# A nanobody against a core-binding domain from Heliorestis acidaminivorans

The target is the core-binding (CB) domain-containing protein of Heliorestis acidaminivorans.

Target sequence: MKKLSVTYDSWESAMEDFLFQKESENLRPRTIEDYRSHISRFFRNHPEAFSGSKQALTTAVKEHFSGTKSNNYFNGKLRTLSPFFRWLHSQGVIPCNPLENIKGKKQTNRIVELSTETLKELLQ

Starting nanobody, numbered sequentially rather than by an antibody scheme: QVQLQESGGGSVQAGGSLTLSCAASGYTNRLLLMGWFRQAPGKENEGVAAIVRRSGVTTYADSVKGRFTISRDNAKDTVYLRMNSLKPEDTAIYYCASTNRLVFDWDDIDYWGQGTQVTVSS

The predicted pose of the binder on its target:
């Protein structure tokens, strides 16, 4: 074997290496903290997902996303976790990209309907 | 551009020690993995050791585990290879290398040093 591969004992080390790479892309400090916050929350709630089987990883991801009621929060998780899992998979650290086919949810805008009375006043 | 400069090679008797240094200069903020390959005359190249600069996670070839230690000083953008208990079969040209991947593969390296000779006499 002419090549060496890195293996991680902890998700924290992998996250810090990922964030180091992301810092080189001129991202804002707030964006880096968003990555750190979402990645940390996922693995603190699902610690076995990092070193577990493909099924353990995919189950943890499904559980993490299934309870999210806010579309904005869902999309925030997806925006941060998806690049991390893609990077991990591309580097051979995890057995699959568990978010590869997950799409963002449509953001629900609050629509304020003007009352008939308000419309009559404006048209006056 | 990144430039890698090795130093610390030389001749030593078997059982001795040497420390190699590799200093990176230029646009170094994307250098994820740094380490050494070696190549002896008539032999295939071999990855020796590598370290992830941010986290400090290391990997070693089986042939050097327990004898070689890789470390880094990120303030100087430098990695070190401390080679102890050297054997004649460690004789080779040692090349510093870096990549933005977590696999240290001779065929997929982004930047190479010029090489430094290590000679271990019986």
């Amino acid at each position: 074997m002419k090549k060496l591969s890195v293996t991680y004992d902890s998700w924290e080390s992998a996250m810090e290496d990922f964030l180091f790479q992301k810092e080189s892309e001129n991202l804002r400090p707030r964006t880096i903290e968003d990555y750190r916050s979402h990645i940390s929350r996922f693995f603190r709630n699902h610690p076995e997902a990092f070193s577990g089987s493909k099924q353990a990883l995919t189950t943890a991801v499904k559980e993490h996303f299934s309870g999210t009621k806010s579309n904005n929060y869902f999309n925030g998780k997806l925006r941060t976790l998806s690049p991390f899992f893609r990077w991990l998979h591309s580097q051979g650290v995890i057995p699959c990209n568990p978010l590869e086919n997950i799409k963002g949810k449509k953001q629900t805008n609050r629509i304020v309907e003007l009352s008939t009375e308000t419309l009559k006043e404006l048209l006056q | 551009q990144v430039q890698l400069q090795e130093s610390g090679g030389g001749s030593v008797q078997a059982g001795g020690s040497l420390t190699l240094s590799c200093a990176a200069s230029g646009y170094t903020n994307r250098l994820l993995l740094m380490g050494w390959f070696r190549q002896a005359p008539g032999k295939e190249n071999e990855g020796v050791a590598a370290i992830v600069r941010r986290s400090g996670v290391t990997t070693y070839a089986d042939s050097v585990k327990g004898r070689f230690t890789i470390s880094r000083d990120n303030a100087k953008d430098t990695v070190y290879l401390r080679m102890n208990s050297l054997k004649p079969e460690d004789t080779a040209i040692y090349y510093c290398a870096s990549t933005n991947r977590l696999v240290f593969d001779w065929d997929d390296i982004d930047y190479w040093g010029q090489g430094t000779q290590v000679t271990v006499s019986s």

All structures and binding effects here are model predictions, and experiments might show something different.

## The CDR loops at the target's helical face

The first variant is N29->S + L31->F in CDR1. The binder's N29 grazes target F20 and S24, and its L31 only brushes F20. The predicted consequence is weakened binding. The variant has no reliable placement on the target, and such faint original contacts do not explain why. The starting design remains the current lead.

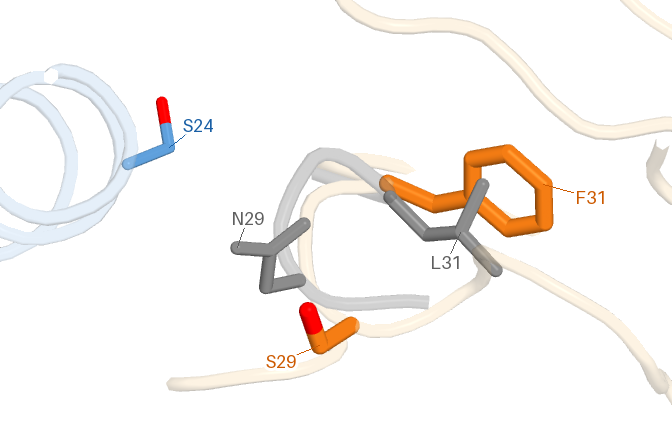
N29->S + L31->F near target S24, with old side chains gray, new ones orange and target residues blue. Only one of the repeated predictions is pictured each time, with dashes for its possible hydrogen bonds; the text follows the consensus of the predictions, so the two can differ.

Next comes S55->N + L102->V. In CDR2, S55 hydrogen-bonds to target D17 through both side chain and backbone. In CDR3, L102 pairs its backbone with target V6, hydrogen-bonds to Q91 and nestles among V6, Y8, W87 and Q91. If the binder acquires both replacements, the complex is expected to be less stable. No dependable binding geometry emerges. Valine may be too short for the pocket, or asparagine may spoil the bonding to D17, and the pair is dropped.

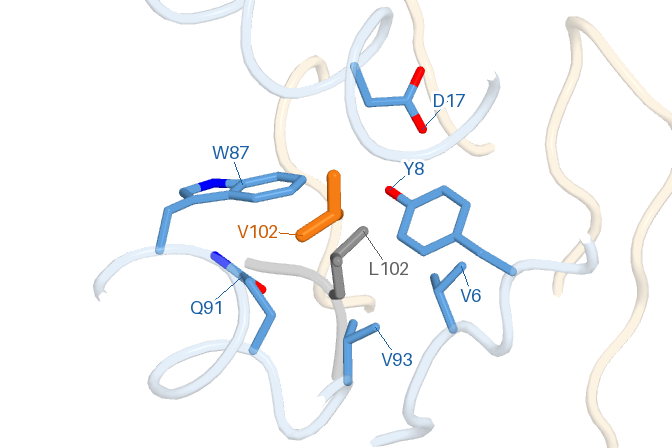
L102->V among target V6, Y8, D17, W87, Q91 and V93.

L32->I alters a CDR1 leucine that rests against target Q21. There is reason to expect that it makes binding stronger, and this variant becomes the current lead. Isoleucine touches target F20 as well as Q21, while the binder's L102 shifts from target V6 toward D17 and Q21, and S55 loses its backbone bond to D17. The branched side chain may suit this slightly different seating against the helix.

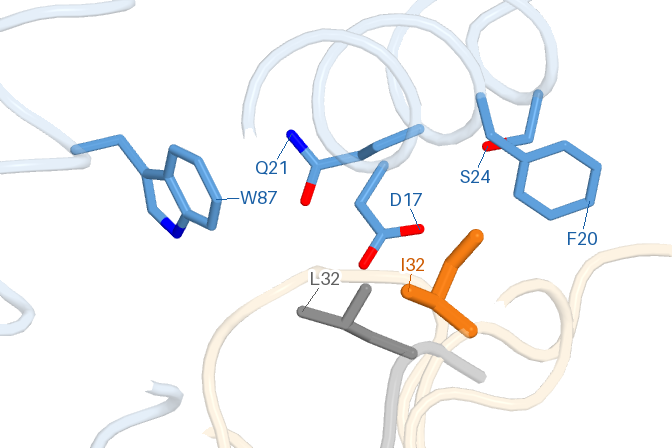
L32->I beside target D17, F20, Q21, S24 and W87.

## The target's N-terminal segment and adjoining helix

F104->L changes a CDR3 residue that lies against target L4 and pairs with it backbone to backbone. With this replacement, the modelled binder holds the target about as firmly, so the current lead stays. Leucine keeps both interactions, although contacts shuffle in CDR1 and CDR2. The aromatic ring appears dispensable, since backbone pairing and a hydrophobic contact are possible without it.

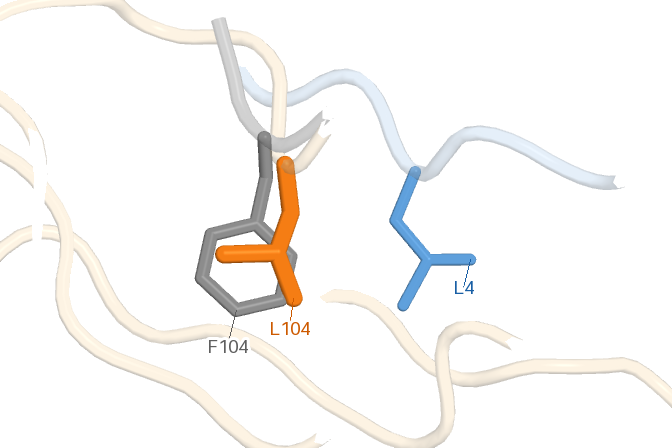
F104->L at target L4, with the old binder laid onto the new pose.

N29->A + I32->L returns to CDR1, where N29 now has no steady partner and I32 contacts target F20 and Q21. The predicted interaction loses strength against the current lead. A29 skims target F20 and S24, L32 skims D17 and Q21, and the binder's L102 regains its backbone pairing with target V6. This looks like a drift back toward the starting arrangement, though the alanine may also contribute. I32 is retained.

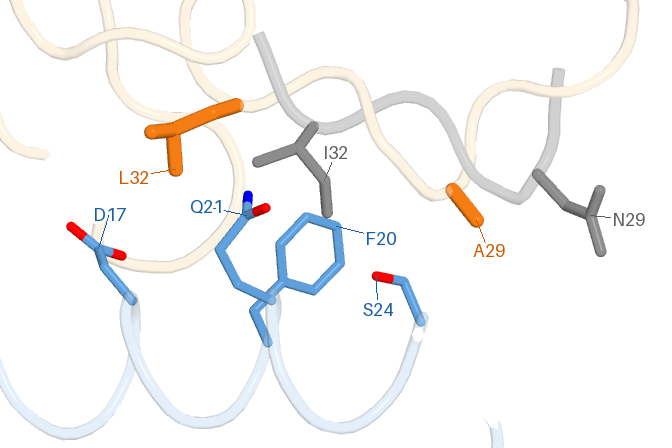
I32->L + N29->A near target D17, F20, Q21 and S24.

L102->R + F104->M changes CDR3 at two points. L102 currently sits against target D17, Q21 and W87, and F104 pairs with target L4. The computed consequence is greatly weakened binding, and the variant is discarded. It cannot be placed with confidence. Pushing a long, charged arginine toward a partly aromatic pocket is a plausible cause, but the methionine cannot be cleared.

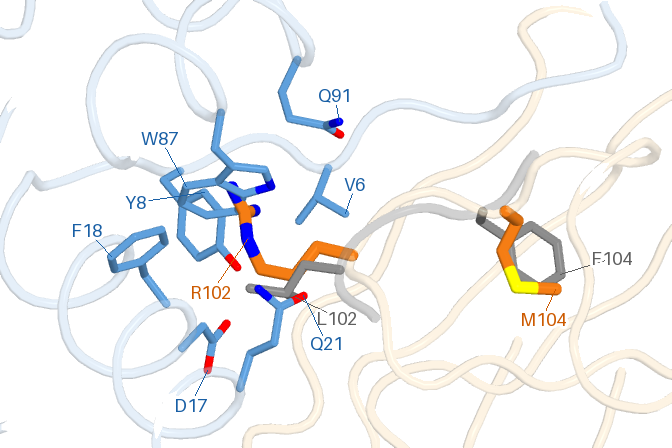
L102->R + F104->M laid onto the earlier pose, with target V6, Y8, D17, F18, Q21, W87 and Q91.

In R101->S + D105->Y, the old arginine just reaches target Q21, and the old aspartate lies against target K3. With both in place, the complex is predicted to be far less stable, and neither is kept. No trustworthy pose remains. Removing an acid beside the target's K2 and K3 could cost electrostatic attraction, while losing the arginine might alter the loop's shape.

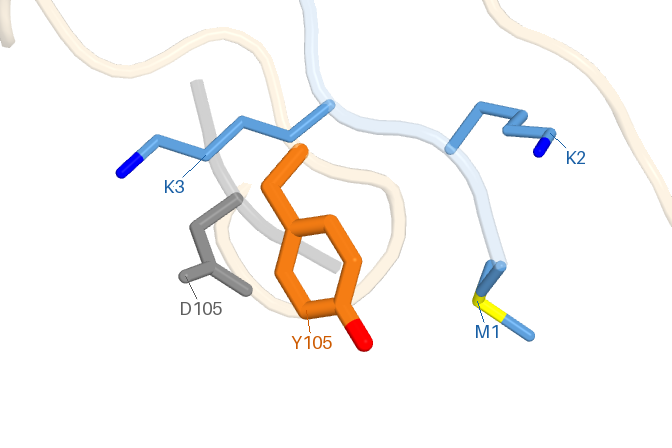
D105->Y next to target M1, K2 and K3.

F104->W + D107->W replaces the partner of target L4 and an aspartate that forms a salt bridge with target K2. We can expect this to make binding much weaker, so the current lead stands. The binder finds no settled position. Two bulky indoles may crowd the target's N-terminal segment, and tryptophan cannot preserve the salt bridge.

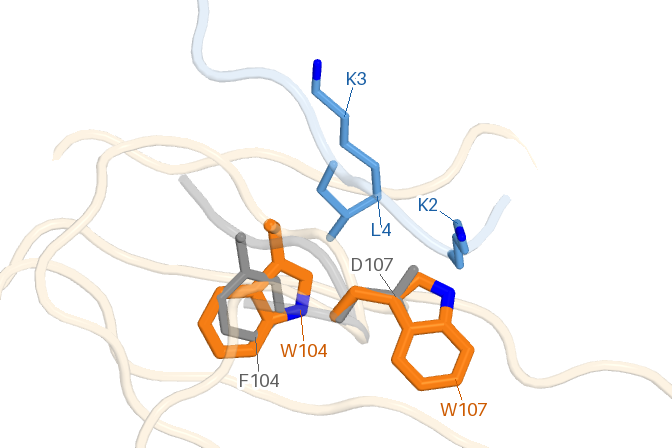
F104->W + D107->W laid onto the earlier pose, beside target K2, K3 and L4.

A50->M + F104->E approaches target L4 from both CDR2, where A50 lightly touches it, and CDR3, where F104 lies against it. The resulting binder is predicted to hold the target far less firmly and is set aside. Its docking is uncertain. A carboxylate is a poor neighbour for leucine, which makes E104 a reasonable suspect, although M50 could also crowd the site.

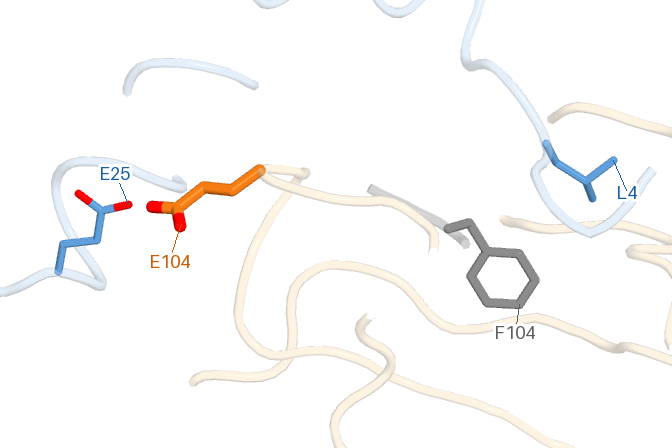
F104->E laid onto the earlier pose, with target L4 and E25.

## CDR2 and the surface around target L4 and V6

R54->G + F104->L removes a CDR2 arginine that leans on target F20 and again changes the partner of target L4. The modelled interaction gains strength over the current lead, and both replacements are carried forward. L104 preserves the backbone pairing and side-chain contact, while G54 only grazes target D17 and F20. The binder's R53 now covers F20, N29 reaches target S24, and S55 recovers its backbone bond to D17.

Because F104->L alone is about neutral in the same background, the gain probably comes from glycine, alone or in concert with leucine. Removing the arginine may let CDR2 settle more comfortably against the helix.

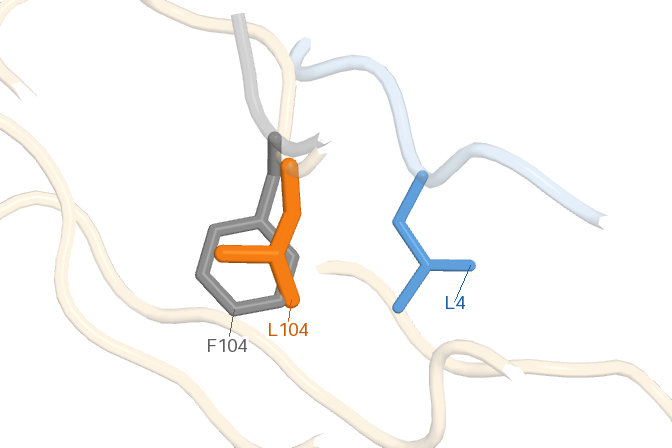
F104->L at target L4, with the old binder laid onto the new pose.

A50->I + T59->I alters two CDR2 residues, with A50 marginally touching target L4 and T59 contacting L4 and S5. The predicted consequence is essentially preserved binding, and the current lead is unchanged. Both isoleucines meet target L4 and V6. However, the binder's V57 loses V6, L104 loses its side-chain contact with L4, and D105 loses a salt bridge to K3. The added hydrophobic bulk seems merely to trade some contacts for others.

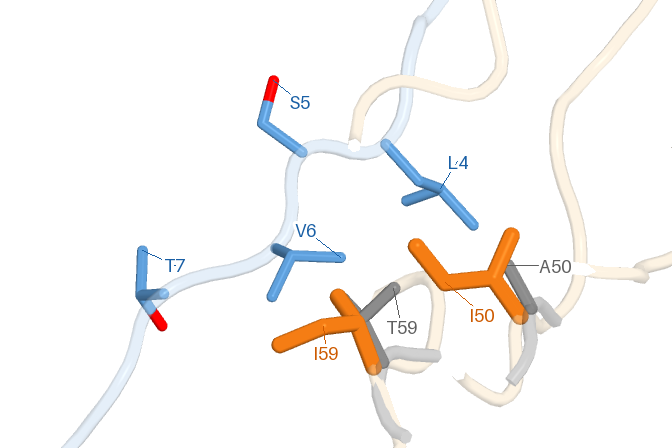
T59->I + A50->I along target L4, S5, V6 and T7.

L33->M changes a CDR1 leucine that contacts target V6. Assuming the binder takes this replacement, the computed complex is less stable, so leucine stays. Methionine still reaches V6, and the binder's W106 gains a backbone bond to target K2. Yet L102 loses its side-chain contact with target V6, T59 leaves S5, and N100 loses its backbone bond to Q91. The longer side chain may unsettle its neighbours.

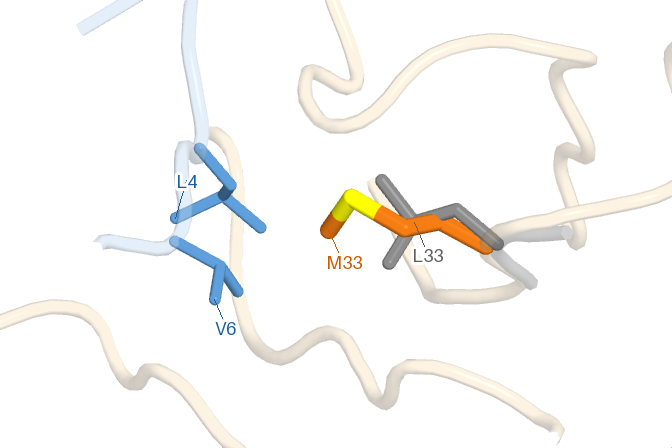
L33->M near target L4 and V6.

## The CDR3 pocket and its flanks

L102->Y acts on a leucine that is once again enclosed by target V6, Y8, W87 and Q91, with backbone bonds to V6 and Q91. There is reason to expect far weaker binding, and the variant is not pursued. No credible pose is found. This single replacement implicates position 102 directly, and the rigid phenol is probably too large for the pocket.

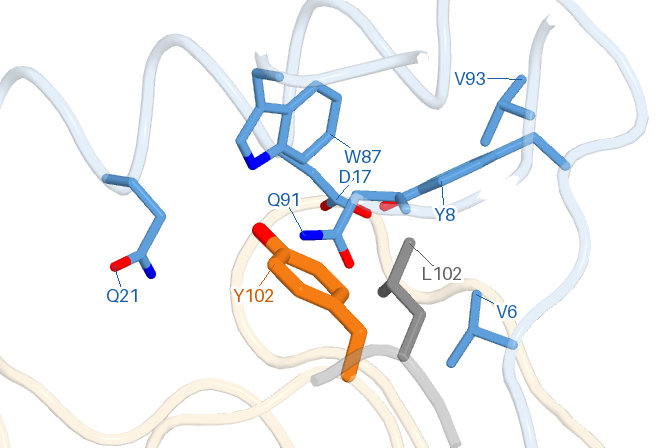
L102->Y among target V6, Y8, D17, Q21, W87, Q91 and V93.

V103->I + L104->F enlarges adjacent CDR3 residues. V103 spans target K3 and S5, and L104 pairs with target L4. With these replacements, the modelled binder holds the target less firmly, so both are left behind. I103 touches only K3, F104 keeps the interactions with L4, and the binder's D105 loses its salt bridge to K3. Since phenylalanine and leucine performed alike earlier, isoleucine may be the poorer fit, but it is not tested alone.

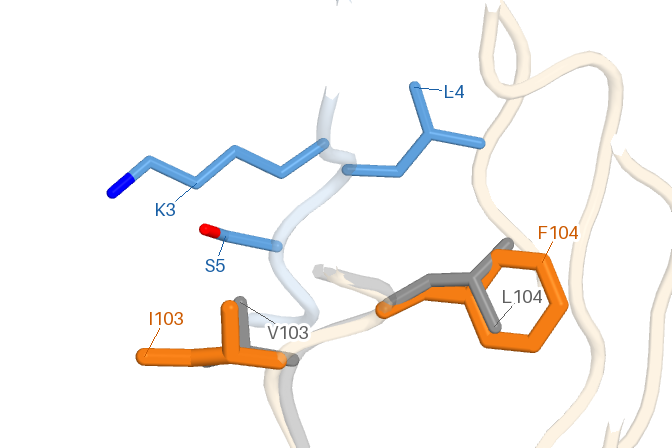
L104->F + V103->I along target K3, L4 and S5.

I32->L + D107->H combines CDR1 and CDR3 replacements. I32 now contacts target Q21 and W87, while D107 only skirts target M1. The predicted interaction gains strength, making this variant the current lead. L32 settles against target D17 and Q21, H107 rests on M1, and G54 gains a backbone bond to D17, although the salt bridge between binder D105 and target K3 is lost. Histidine may offer methionine a better surface, or leucine may suit the altered CDR2. Their contributions cannot be separated.

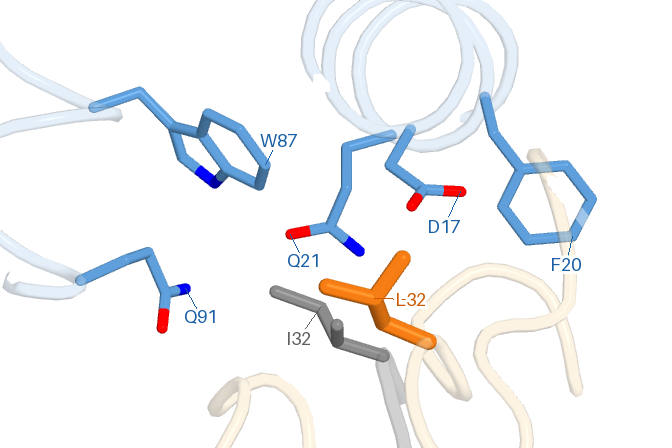
I32->L beside target D17, F20, Q21, W87 and Q91.

In L33->R + L104->V, the old L33 lightly touches target V6, and L104 makes its usual backbone and side-chain contacts with target L4. The predicted consequence is greatly weakened binding, and the current lead is retained. R33 hydrogen-bonds to target Q91, but V104 loses the backbone pairing and only brushes target K3 and L4. The binder's G47, N100 and R101 also lose hydrogen bonds to target K2, Q91 and S90, respectively. Either a charge near V6 or a shorter side chain at L4 could be displacing CDR3.

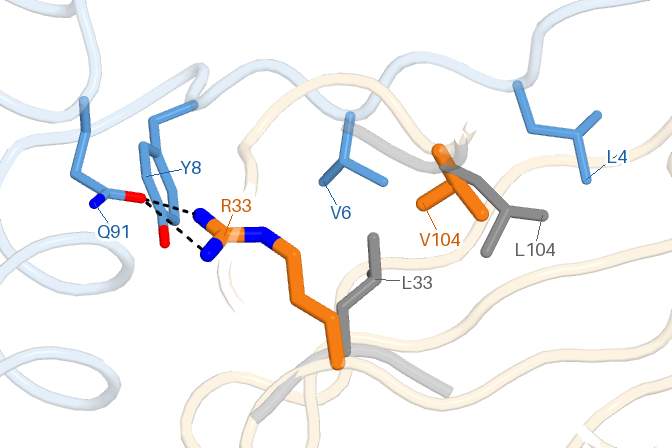
L104->V + L33->R near target L4, V6, Y8 and Q91.

## The assembled interface

The best design overall carries R54->G + F104->L + D107->H, with position 32 back at its original leucine. It has a confidently modelled interface and is predicted to bind far more strongly than the starting nanobody.

Final sequence: QVQLQESGGGSVQAGGSLTLSCAASGYTNRLLLMGWFRQAPGKENEGVAAIVRGSGVTTYADSVKGRFTISRDNAKDTVYLRMNSLKPEDTAIYYCASTNRLVLDWHDIDYWGQGTQVTVSS

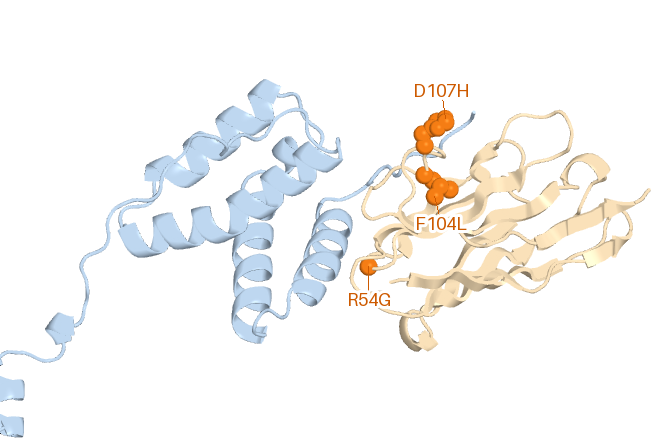
The final complex, with the target pale blue, the binder pale orange and side chains that differ from the start as orange spheres.

The predictions favor a binder that pairs its backbone with the target's N-terminal segment: L102 with target V6, L104 with target L4, and framework N45 and G47 with target K2. Position 102 is best left as leucine, fitted among target V6, Y8, W87 and Q91, while position 104 accepts leucine or phenylalanine. The favored supporting residues are leucine at 33, valine at 103 and aspartate at 105 beside target K3, with histidine at 107 against target M1.

On the helical face, the models favor glycine at 54 and serine at 55 bonding to target D17, with the binder's R53 over target F20. Position 32 suits leucine or isoleucine against target Q21, depending on the rest of the design.

The clearest things to avoid are tyrosine at 102 and methionine at 33, each unfavorable alone. Paired replacements also caution against charge at 33, 102 or 104, valine at 102 or 104, and bulky aromatics at 105 or 107. Extra hydrophobic bulk at 50 and 59 brings no predicted gain.